Designing a minibinder against a cyclopropane-fatty-acyl-phospholipid synthase

The surface our binder covers has two main parts: a helical stretch near the target's N-terminus, rich in aromatic and aliphatic side chains, and a neighbouring patch of loops and helices where polar and nonpolar groups mix. The target is a cyclopropane-fatty-acyl-phospholipid synthase from Clostridiaceae, and the binder is a three-helix protein of 64 residues.

Here is the target: MDKMKDFFNNLAEDWDNHSKGDPEKMERIFKTAELKDNSKILDIACGTGVLEEFLLKHNPHSILAVDLSEKMIEKAKSKYKDPKITFLCENVFNLKNEKFDFIIVYNAFPHFLEPQKFIEHISTLLNENGQFVICHGMGRKHLNDHHKRTANEISLGLKPASEVAELISSHFNIKSVIEEEHIYIVYGTKK

And here is the starting binder: QDYMFYYPENRERYEELREKVEDLREEGVLDAAEVEEILQFFRDYIREGNTPVEAIRKLAEIYQ

The two are predicted to dock like this:
């Protein structure tokens, strides 16, 4: 049916134009997290490499981008050829002898069902004064609009930023806690 | 382990698709079975590791 084909094509084009991310939002995240030039960066649960074009603008030393999904990593590798970026299909808990300056978890923190073990492991992957940021491109307020019906069951993995900050405070000095309609940031430095 | 819940972009795009195809059902362009088929295809395609854009482009091919 030509109408449905046009509907899907128009939607695909709209989504494609908005899938590159919001540069201003990304820069706010990186500024809030105090991302420095020449950082050794770990991008955890990188998906198809949403962050990498923005991270490269900060002149990193290197970016290691990891995800459990082989298909996501295959897509990410097809998008990026920069020698500073390594995409790896791997469980982050298997990274044991590597040290990073800056670790970011974007749109993925609810994946980690044992968050305390995750936080402990991240601490072991960071250099002295290392930076850790948990962030999402959508704030809890959007999910709270769904909450008036059943949002709590839907958002079981996305807790208030203050709760996540308290959770990570066992291993990190909390520097920023931001929760707004379209941005969510919890940032700290290794104790 | 529905990848839609692990990647918020997938969740947001699914909800957007659901709203738009429901509008088309209310307009009489789609019936309820067609809405279910579109949404199930999207979920399955995402579950296989594809992106929302790829899923919608595939749907466009199917509706030639």
């Amino acid at each position: 049916m030509d109408k449905m084909k046009d509907f899907f094509n128009n939607l695909a084009e709209d989504w494609d134009n908005h899938s590159k991310g919001d540069p201003e939002k990304m820069e706010r995240i990186f500024k809030t997290a105090e991302l420095k030039d020449n950082s050794k960066i770990l991008d955890i649960a990188c998906g198809t490499g949403v962050l990498e074009e923005f991270l490269l603008k900060h002149n990193p030393h290197s970016i290691l981008a990891v995800d459990l999904s082989e298909k996501m990593i295959e897509k990410a590798k097809s998008k990026y050829k920069d020698p500073k970026i390594t995409f790896l299909c791997e469980n982050v808990f298997n990274l044991k002898n590597e040290k990073f300056d800056f670790i970011i978890v974007y749109n993925a923190f609810p994946h980690f069902l044992e968050p305390q073990k995750f936080i402990e492991h991240i601490s072991t992957l960071l250099n002295e004064n290392g930076q850790f940021v948990i962030c999402h491109g959508m704030g809890r307020k959007h999910l709270n609009d769904h909450h008036k019906r059943t949002a709590n069951e839907i958002s079981l993995g996305l807790k208030p930023a203050s709760e996540v900050a308290e959770l990570i405070s066992s291993h990190f000095n909390i520097k920023s806690v931001i929760e707004e309609e379209h941005i969510y940031i919890v940032y700290g430095t290794k104790k | 382990q529905d990848y839609m819940f692990y990647y918020p972009e997938n969740r947001e795009r699914y909800e957007e698709l659901r709203e738009k195809v429901e509008d088309l059902r209310e307009e009489g362009v789609l019936d309820a079975a067609e809405v279910e088929e579109i949404l199930q295809f999207f979920r399955d395609y995402i579950r296989e590791g594809n992106t929302p854009v790829e899923a919608i482009r595939k749907l466009a091919e199917i509706y030639q």

All the structures and binding effects that follow come from a predictive model, and none from a measurement at the bench. A script chooses the edits, always in the binder. Each mutant is built on the best design so far, which we call the parent, and is compared with it.

1. We begin with Y6F+L59Y. Binder Tyr6 rests against target His111 and hydrogen-bonds to it through the backbone, while Leu59, in binder helix 3, touches target Phe8. The pair is predicted to be neutral, so the parent stays. Both new residues keep those contacts, which suggests that the hydroxyl at position 6 adds little.

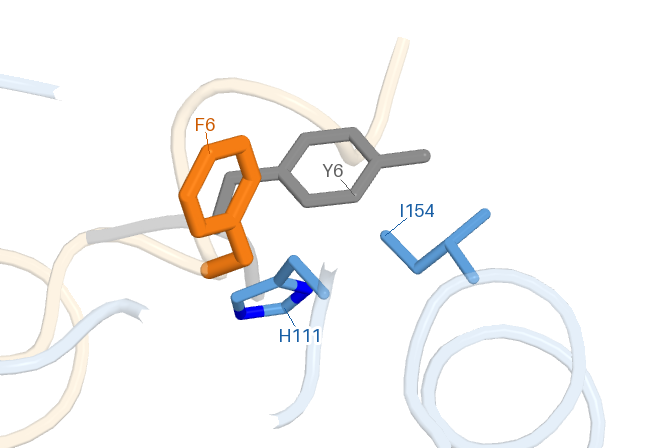
Y6F is shown near target His111 and Ile154, with the old side chain gray, the new one orange and target residues blue. Only one of the repeated predictions is pictured each time, with dashes for its possible hydrogen bonds; the text goes by what most predictions agree on, which may be fewer bonds.

2. P8Y+E12V alters binder helix 1, where Pro8 meets target Asn107 and Glu12 meets target Met138. This mutant scores above the parent and replaces it. The tyrosine spans target Asn107, Met138 and Leu143, while the valine only grazes that leucine. The ring's broader contact is a plausible reason, though we cannot separate the two edits.

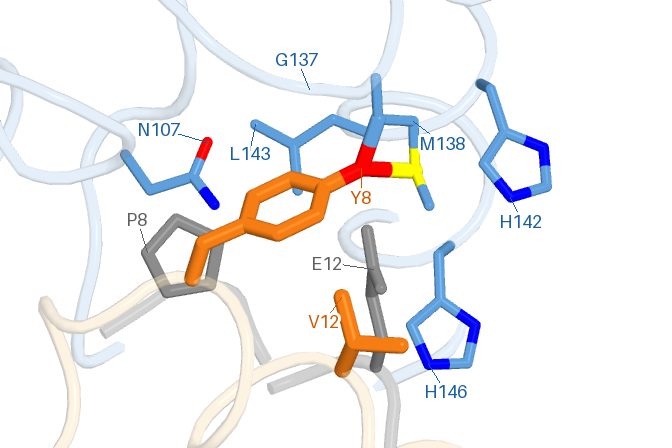
P8Y+E12V appears beside target Asn107, Met138 and Leu143.

3. Now consider Y7M+E9N. Binder Tyr7, in a loop, lies against target Gly47, Asp67 and Met72 and hydrogen-bonds to the aspartate; binder Glu9 just brushes target Ser19. The mutant is predicted to bind worse, and we keep the parent. The model cannot place it reliably, so there are no new contacts to explain the result.

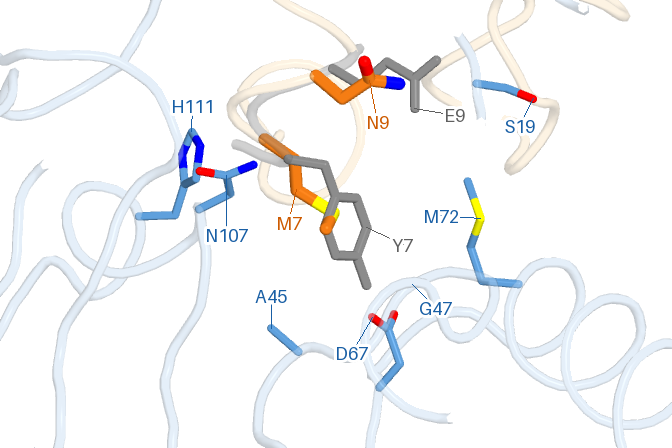
Y7M+E9N is drawn with target Ser19, Gly47, Asp67 and Met72.

4. In Y14V+E19P, binder Tyr14 has no consistent partner on the target, and binder Glu19 forms a salt bridge with target Arg149. By the model, this mutant is far less likely to bind, and it is dropped. Its position on the target is uncertain. Proline removes the charge and probably disrupts helix 1, while losing the tyrosine may weaken the binder's own fold.

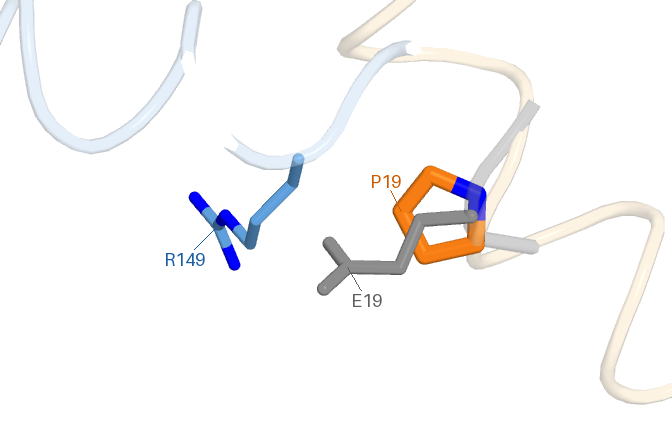
E19P is shown near target Arg149, with the mutant laid onto the parent's pose.

5. Next comes Y45F+P52H+I56A. Binder Tyr45 makes no lasting target contact; in binder helix 3, Pro52 touches target Trp15, and Ile56 touches target Phe8, Leu11, Ala12 and Trp15. The combination is predicted to be beneficial and becomes the parent. The histidine keeps the tryptophan contact and hydrogen-bonds to target Ser19, the alanine retains target Ala12 and Trp15, and the phenylalanine stays off the interface. Binder Asn50 and Thr51 now reach target Lys71 and Met72, so the helix may be settling differently.

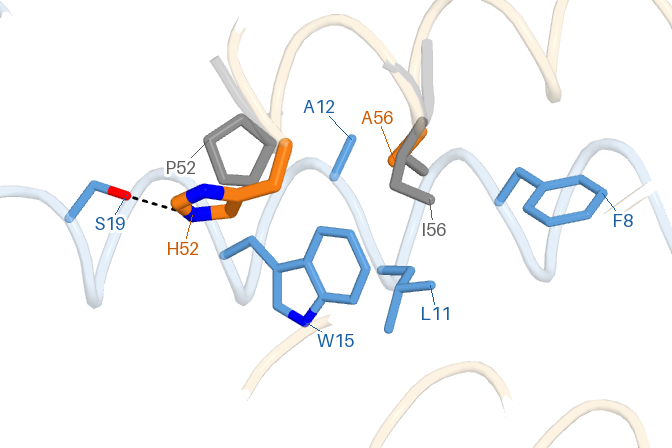
P52H+I56A is shown among target Phe8, Leu11, Ala12, Trp15 and Ser19.

6. Y7N+V21L replaces binder Tyr7, which hydrogen-bonds to target Asp67 and touches target Met72, and binder Val21, which leans on target Phe7. The mutant scores far above the parent, and both edits carry forward. The asparagine only skims target Asn107, and the leucine stays on target Phe7. Backbone hydrogen bonds to target His111 disappear, but binder Glu9, Arg11 and Leu17 gain target Met138, Leu156 and Phe7, respectively. Perhaps a smaller residue at 7 and a larger one at 21 together let helix 1 seat better.

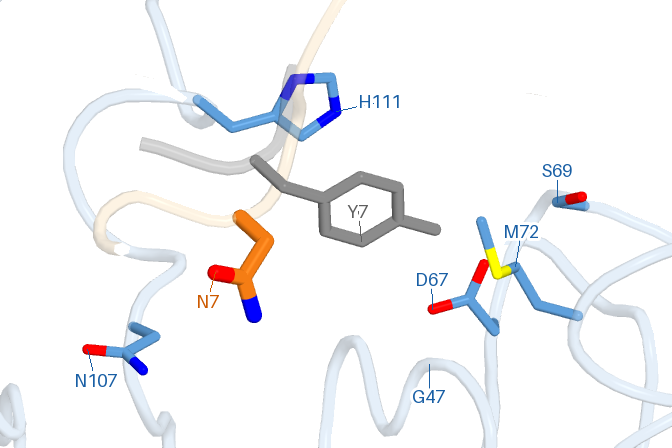
Y7N is pictured with target Asp67, Met72, Asn107 and His111.

7. With E15R+E48N we change two binder acids: Glu15, against target Leu156, and Glu48, salt-bridged to target Lys71. The pair is predicted to be deleterious and is set aside. The arginine still touches the leucine, but the asparagine holds the lysine only through a backbone hydrogen bond. The lost charge pair may contribute, as may the reversed charge at 15.

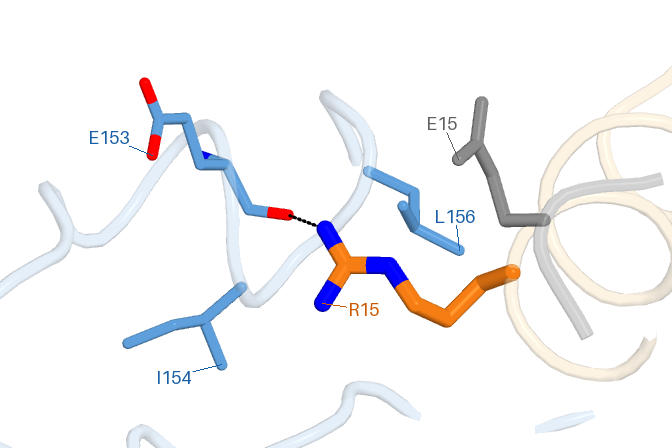
E15R appears with target Glu153, Ile154 and Leu156.

8. Take Y6S+Y8L+H52V. Binder Tyr6 touches target His111, and binder His52 touches target Trp15. Binder Tyr8 by now nestles among target Asn107, His136, Met138 and Leu158 and hydrogen-bonds to the backbone of target Ser155. This mutant is predicted to bind far worse, so the parent stands. The valine keeps the tryptophan contact, but the serine makes only glancing contacts, and the leucine loses target Met138, Leu158 and Ser155. Removing both aromatic rings probably leaves this region poorly filled.

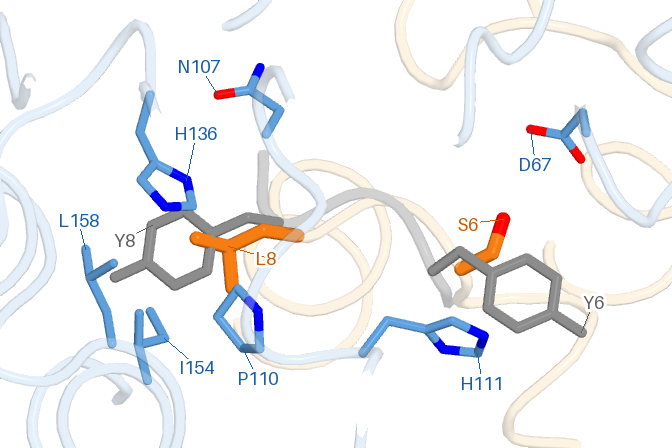
Y6S+Y8L is drawn beside target Asn107, His111, His136 and Leu158.

9. L17N+L24Y concerns two leucines of binder helix 1, both touching target Phe7, with Leu24 also on target Met4. The result scores far below the parent and is discarded. The tyrosine adds target Lys3, but the asparagine scarcely reaches target Phe7, and binder Glu16 loses target Trp15. A polar amide is probably a poor match for this oily face, though the bulkier ring could share the blame.

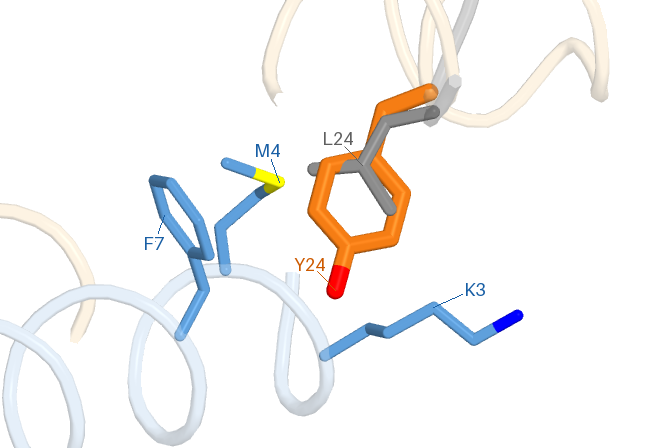
L24Y is shown beside target Lys3, Met4 and Phe7.

10. In E15F+E16D, binder Glu15 starts on target Leu156, while binder Glu16 lies against target Trp15 and hydrogen-bonds to it, close to the like-charged target Asp14. The edits are predicted to be strongly deleterious, and neither is kept. The phenylalanine moves to target Thr150 and Glu153. The shorter aspartate keeps the hydrogen bond and the nearby negative charge but no longer lies against the ring. Either change could be costly.

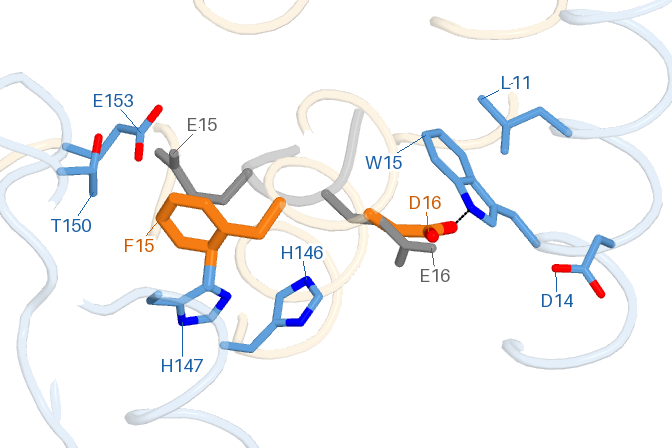
E15F+E16D appears with target Asp14, Trp15, Thr150 and Glu153.

11. We turn to N7Q+L30Y+R47K. Binder Asn7 lightly touches target Asn107, binder Leu30 sits on target Met4, and binder Arg47 grazes target Lys71 and Met72. Binding is far less likely, by the model, and the parent remains. The glutamine hydrogen-bonds to target Asp67 and the backbone of target Ala45, the tyrosine stays on target Met4, and the lysine finds no regular partner. Contacts with target Met138 and Lys3 vanish elsewhere, so the new hydrogen bonds may come at the expense of overall fit.

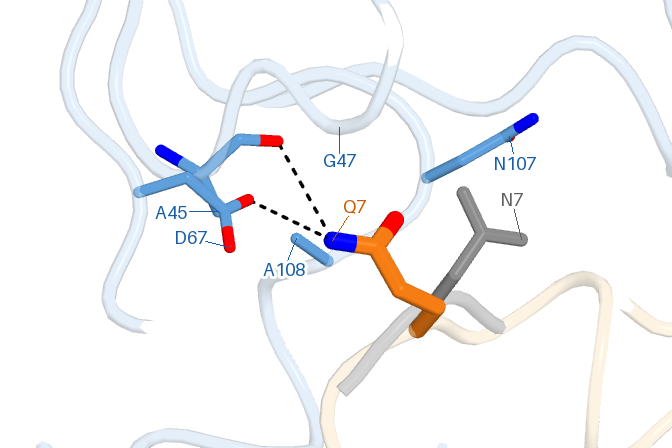
N7Q is pictured near target Ala45, Asp67 and Asn107.

12. H52P+Y63Q restores proline in place of binder His52, which touches target Trp15, and replaces binder Tyr63, a loop residue on target Met4 and Phe8. This mutant is predicted to bind better and becomes the parent. Both positions keep their partners, the glutamine adds target Lys5, and binder Glu15 gains target Leu143. Since binder Gln64 gives up that same lysine, the contacts offer no clear explanation.

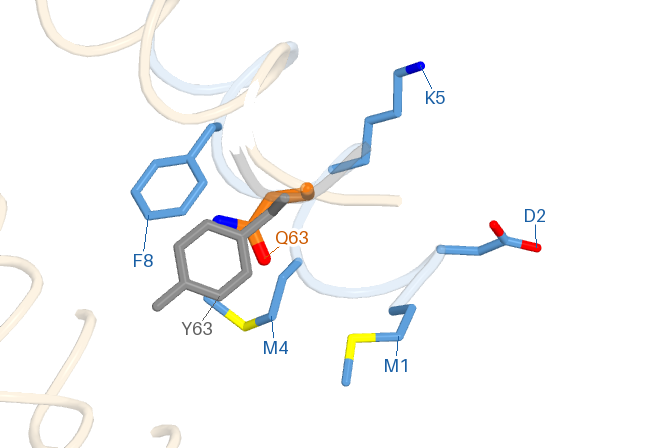
Y63Q is shown with target Met4, Lys5 and Phe8.

13. For E15R+V53A, note that binder Glu15 now touches target Leu143 and Leu156 and pairs with target Arg149, while binder Val53 covers target Trp15 and Asp16. The mutant scores below the parent and is left behind. The new arginine pairs with target Glu153 instead, and the alanine hardly reaches the target. Both mutants carrying E15R have fared worse, hinting that an acid suits this site, but neither isolates the edit.

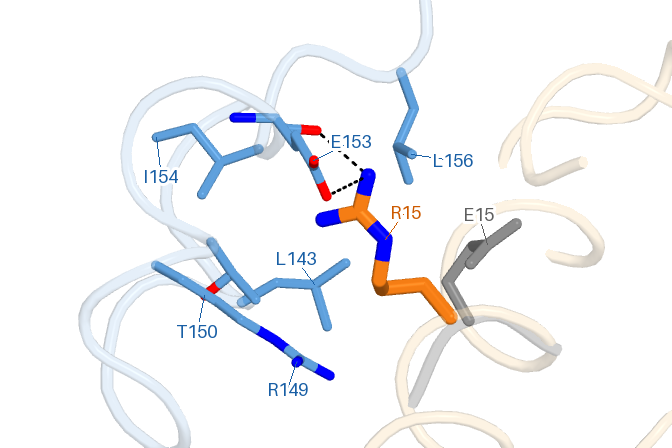
E15R is drawn among target Leu143, Arg149, Glu153 and Leu156.

14. R13K+E16R+E19K changes charged residues along helix 1. Binder Arg13 touches target Trp15 and Met138, binder Glu16 hydrogen-bonds to that tryptophan, and binder Glu19 pairs with target Arg149, near target Asp145. The set is predicted to be deleterious, and we retain the parent. Binder Lys13 keeps only the tryptophan, binder Arg16 brushes the loop around target His142, and binder Lys19 disengages. Added positive charge probably sits badly near target Arg149, which also loses its bridge to binder Glu15.

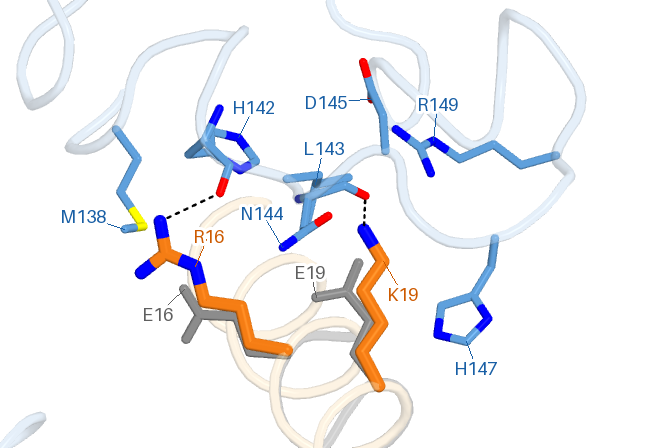
E16R+E19K appears near target Met138, His142, Asp145 and Arg149.

15. In L17Y+E48T, binder Leu17 rests on target Phe7, and binder Glu48, in helix 2, pairs with target Lys71. The mutant is predicted to bind far worse and is not kept. No dependable arrangement of the complex emerges, so crowding by the tyrosine and loss of the salt bridge are only guesses at a cause.

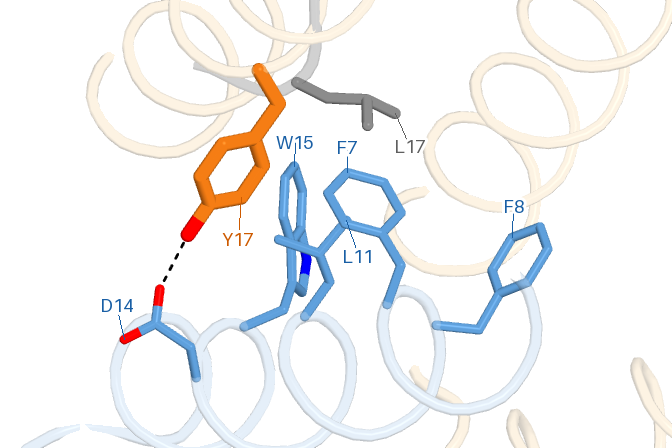
L17Y is pictured with target Phe7, Leu11 and Trp15.

16. Consider R11K+V12F+A56P. Binder Arg11 touches target Leu156 and hydrogen-bonds to its backbone; binder Val12 sits among target Met138, His142 and Leu156; binder Ala56 meets target Ala12 and Trp15. By the model, this mutant is less likely to bind, so the parent holds. Those contacts all survive, with the phenylalanine adding target Leu143 and the proline target Leu11, yet binder Glu9 and Leu17 lose their respective holds on target Asn107 and Phe7. The ring may displace helix 1, or the proline may strain helix 3.

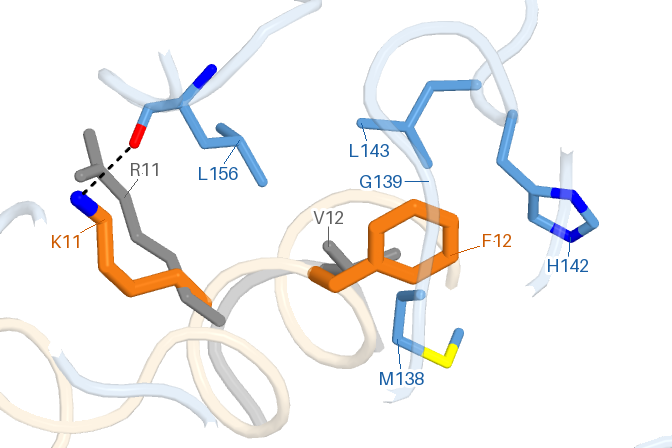
R11K+V12F is shown beside target Met138, His142, Leu143 and Leu156.

17. V12W+R57E changes binder Val12, lodged among target Met138, His142 and Leu156, and binder Arg57, salt-bridged to target Asp16. It scores far below the parent and is dropped. The tryptophan keeps target Met138 but trades its other partners for target Leu143 and His146, and binder Glu15 loses its bridge to target Arg149. The new glutamate cannot pair with target Asp16. Excess bulk and reversed charge are both plausible causes.

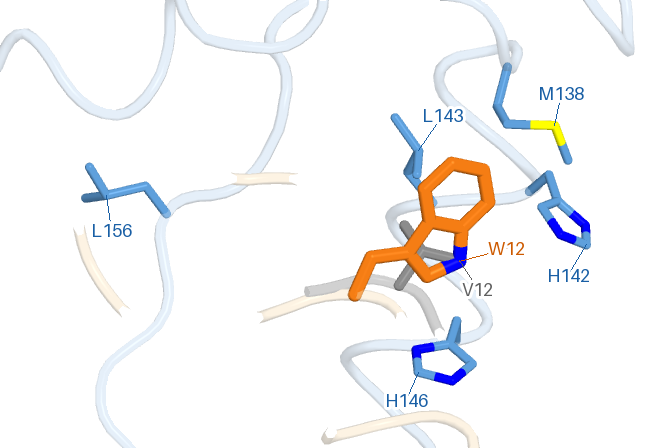
V12W is drawn with target Met138, His142, Leu143, His146 and Leu156.

The best design overall is mutant 12, which is predicted to bind far better than the start, with a confidently modelled interface. It carries Y7N+P8Y+E12V+V21L+Y45F+I56A+Y63Q, position 52 having returned to proline.

Its sequence is: QDYMFYNYENRVRYEELREKLEDLREEGVLDAAEVEEILQFFRDFIREGNTPVEAARKLAEIQQ

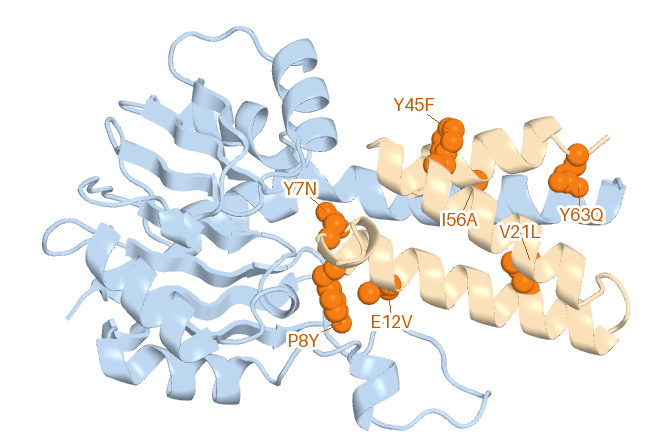
The whole final complex shows the target in pale blue and the binder in pale orange, with side chains that differ from the start as orange spheres.

So what does this target want? Because the edits come in groups, preferences at single positions are inferences. Along the target's N-terminal helix, the predictions favor a largely nonpolar cover: binder leucines 17, 21 and 24 around target Phe7; binder Ile38, Leu59 and Ala60 on target Phe8, with binder Gln63 at the edge; and binder Phe42 with the compact Pro52, Val53 and Ala56 around target Trp15.

Against the target's loops, they favor binder tyrosines at 6 and 8, although phenylalanine seems to serve at 6. Position 8 appears to use both its ring and its hydrogen bond to the target backbone. Nearby, modest side chains do best, with asparagine at 7 and valine at 12. Around this core, the predictions favor complementary charges: binder Glu15 and Glu19 for target Arg149, binder Glu48 for target Lys71, and binder Arg57 for target Asp16, along with the hydrogen bond from binder Glu16 to target Trp15.

The predictions argue against reversing or removing those charges, putting large aromatics at binder position 12, replacing the leucine at 17, or introducing proline within a helix at 19 or 56. They also warn against judging an edit by its own new contacts, since several mutants gain locally, lose contacts elsewhere and are predicted to bind worse.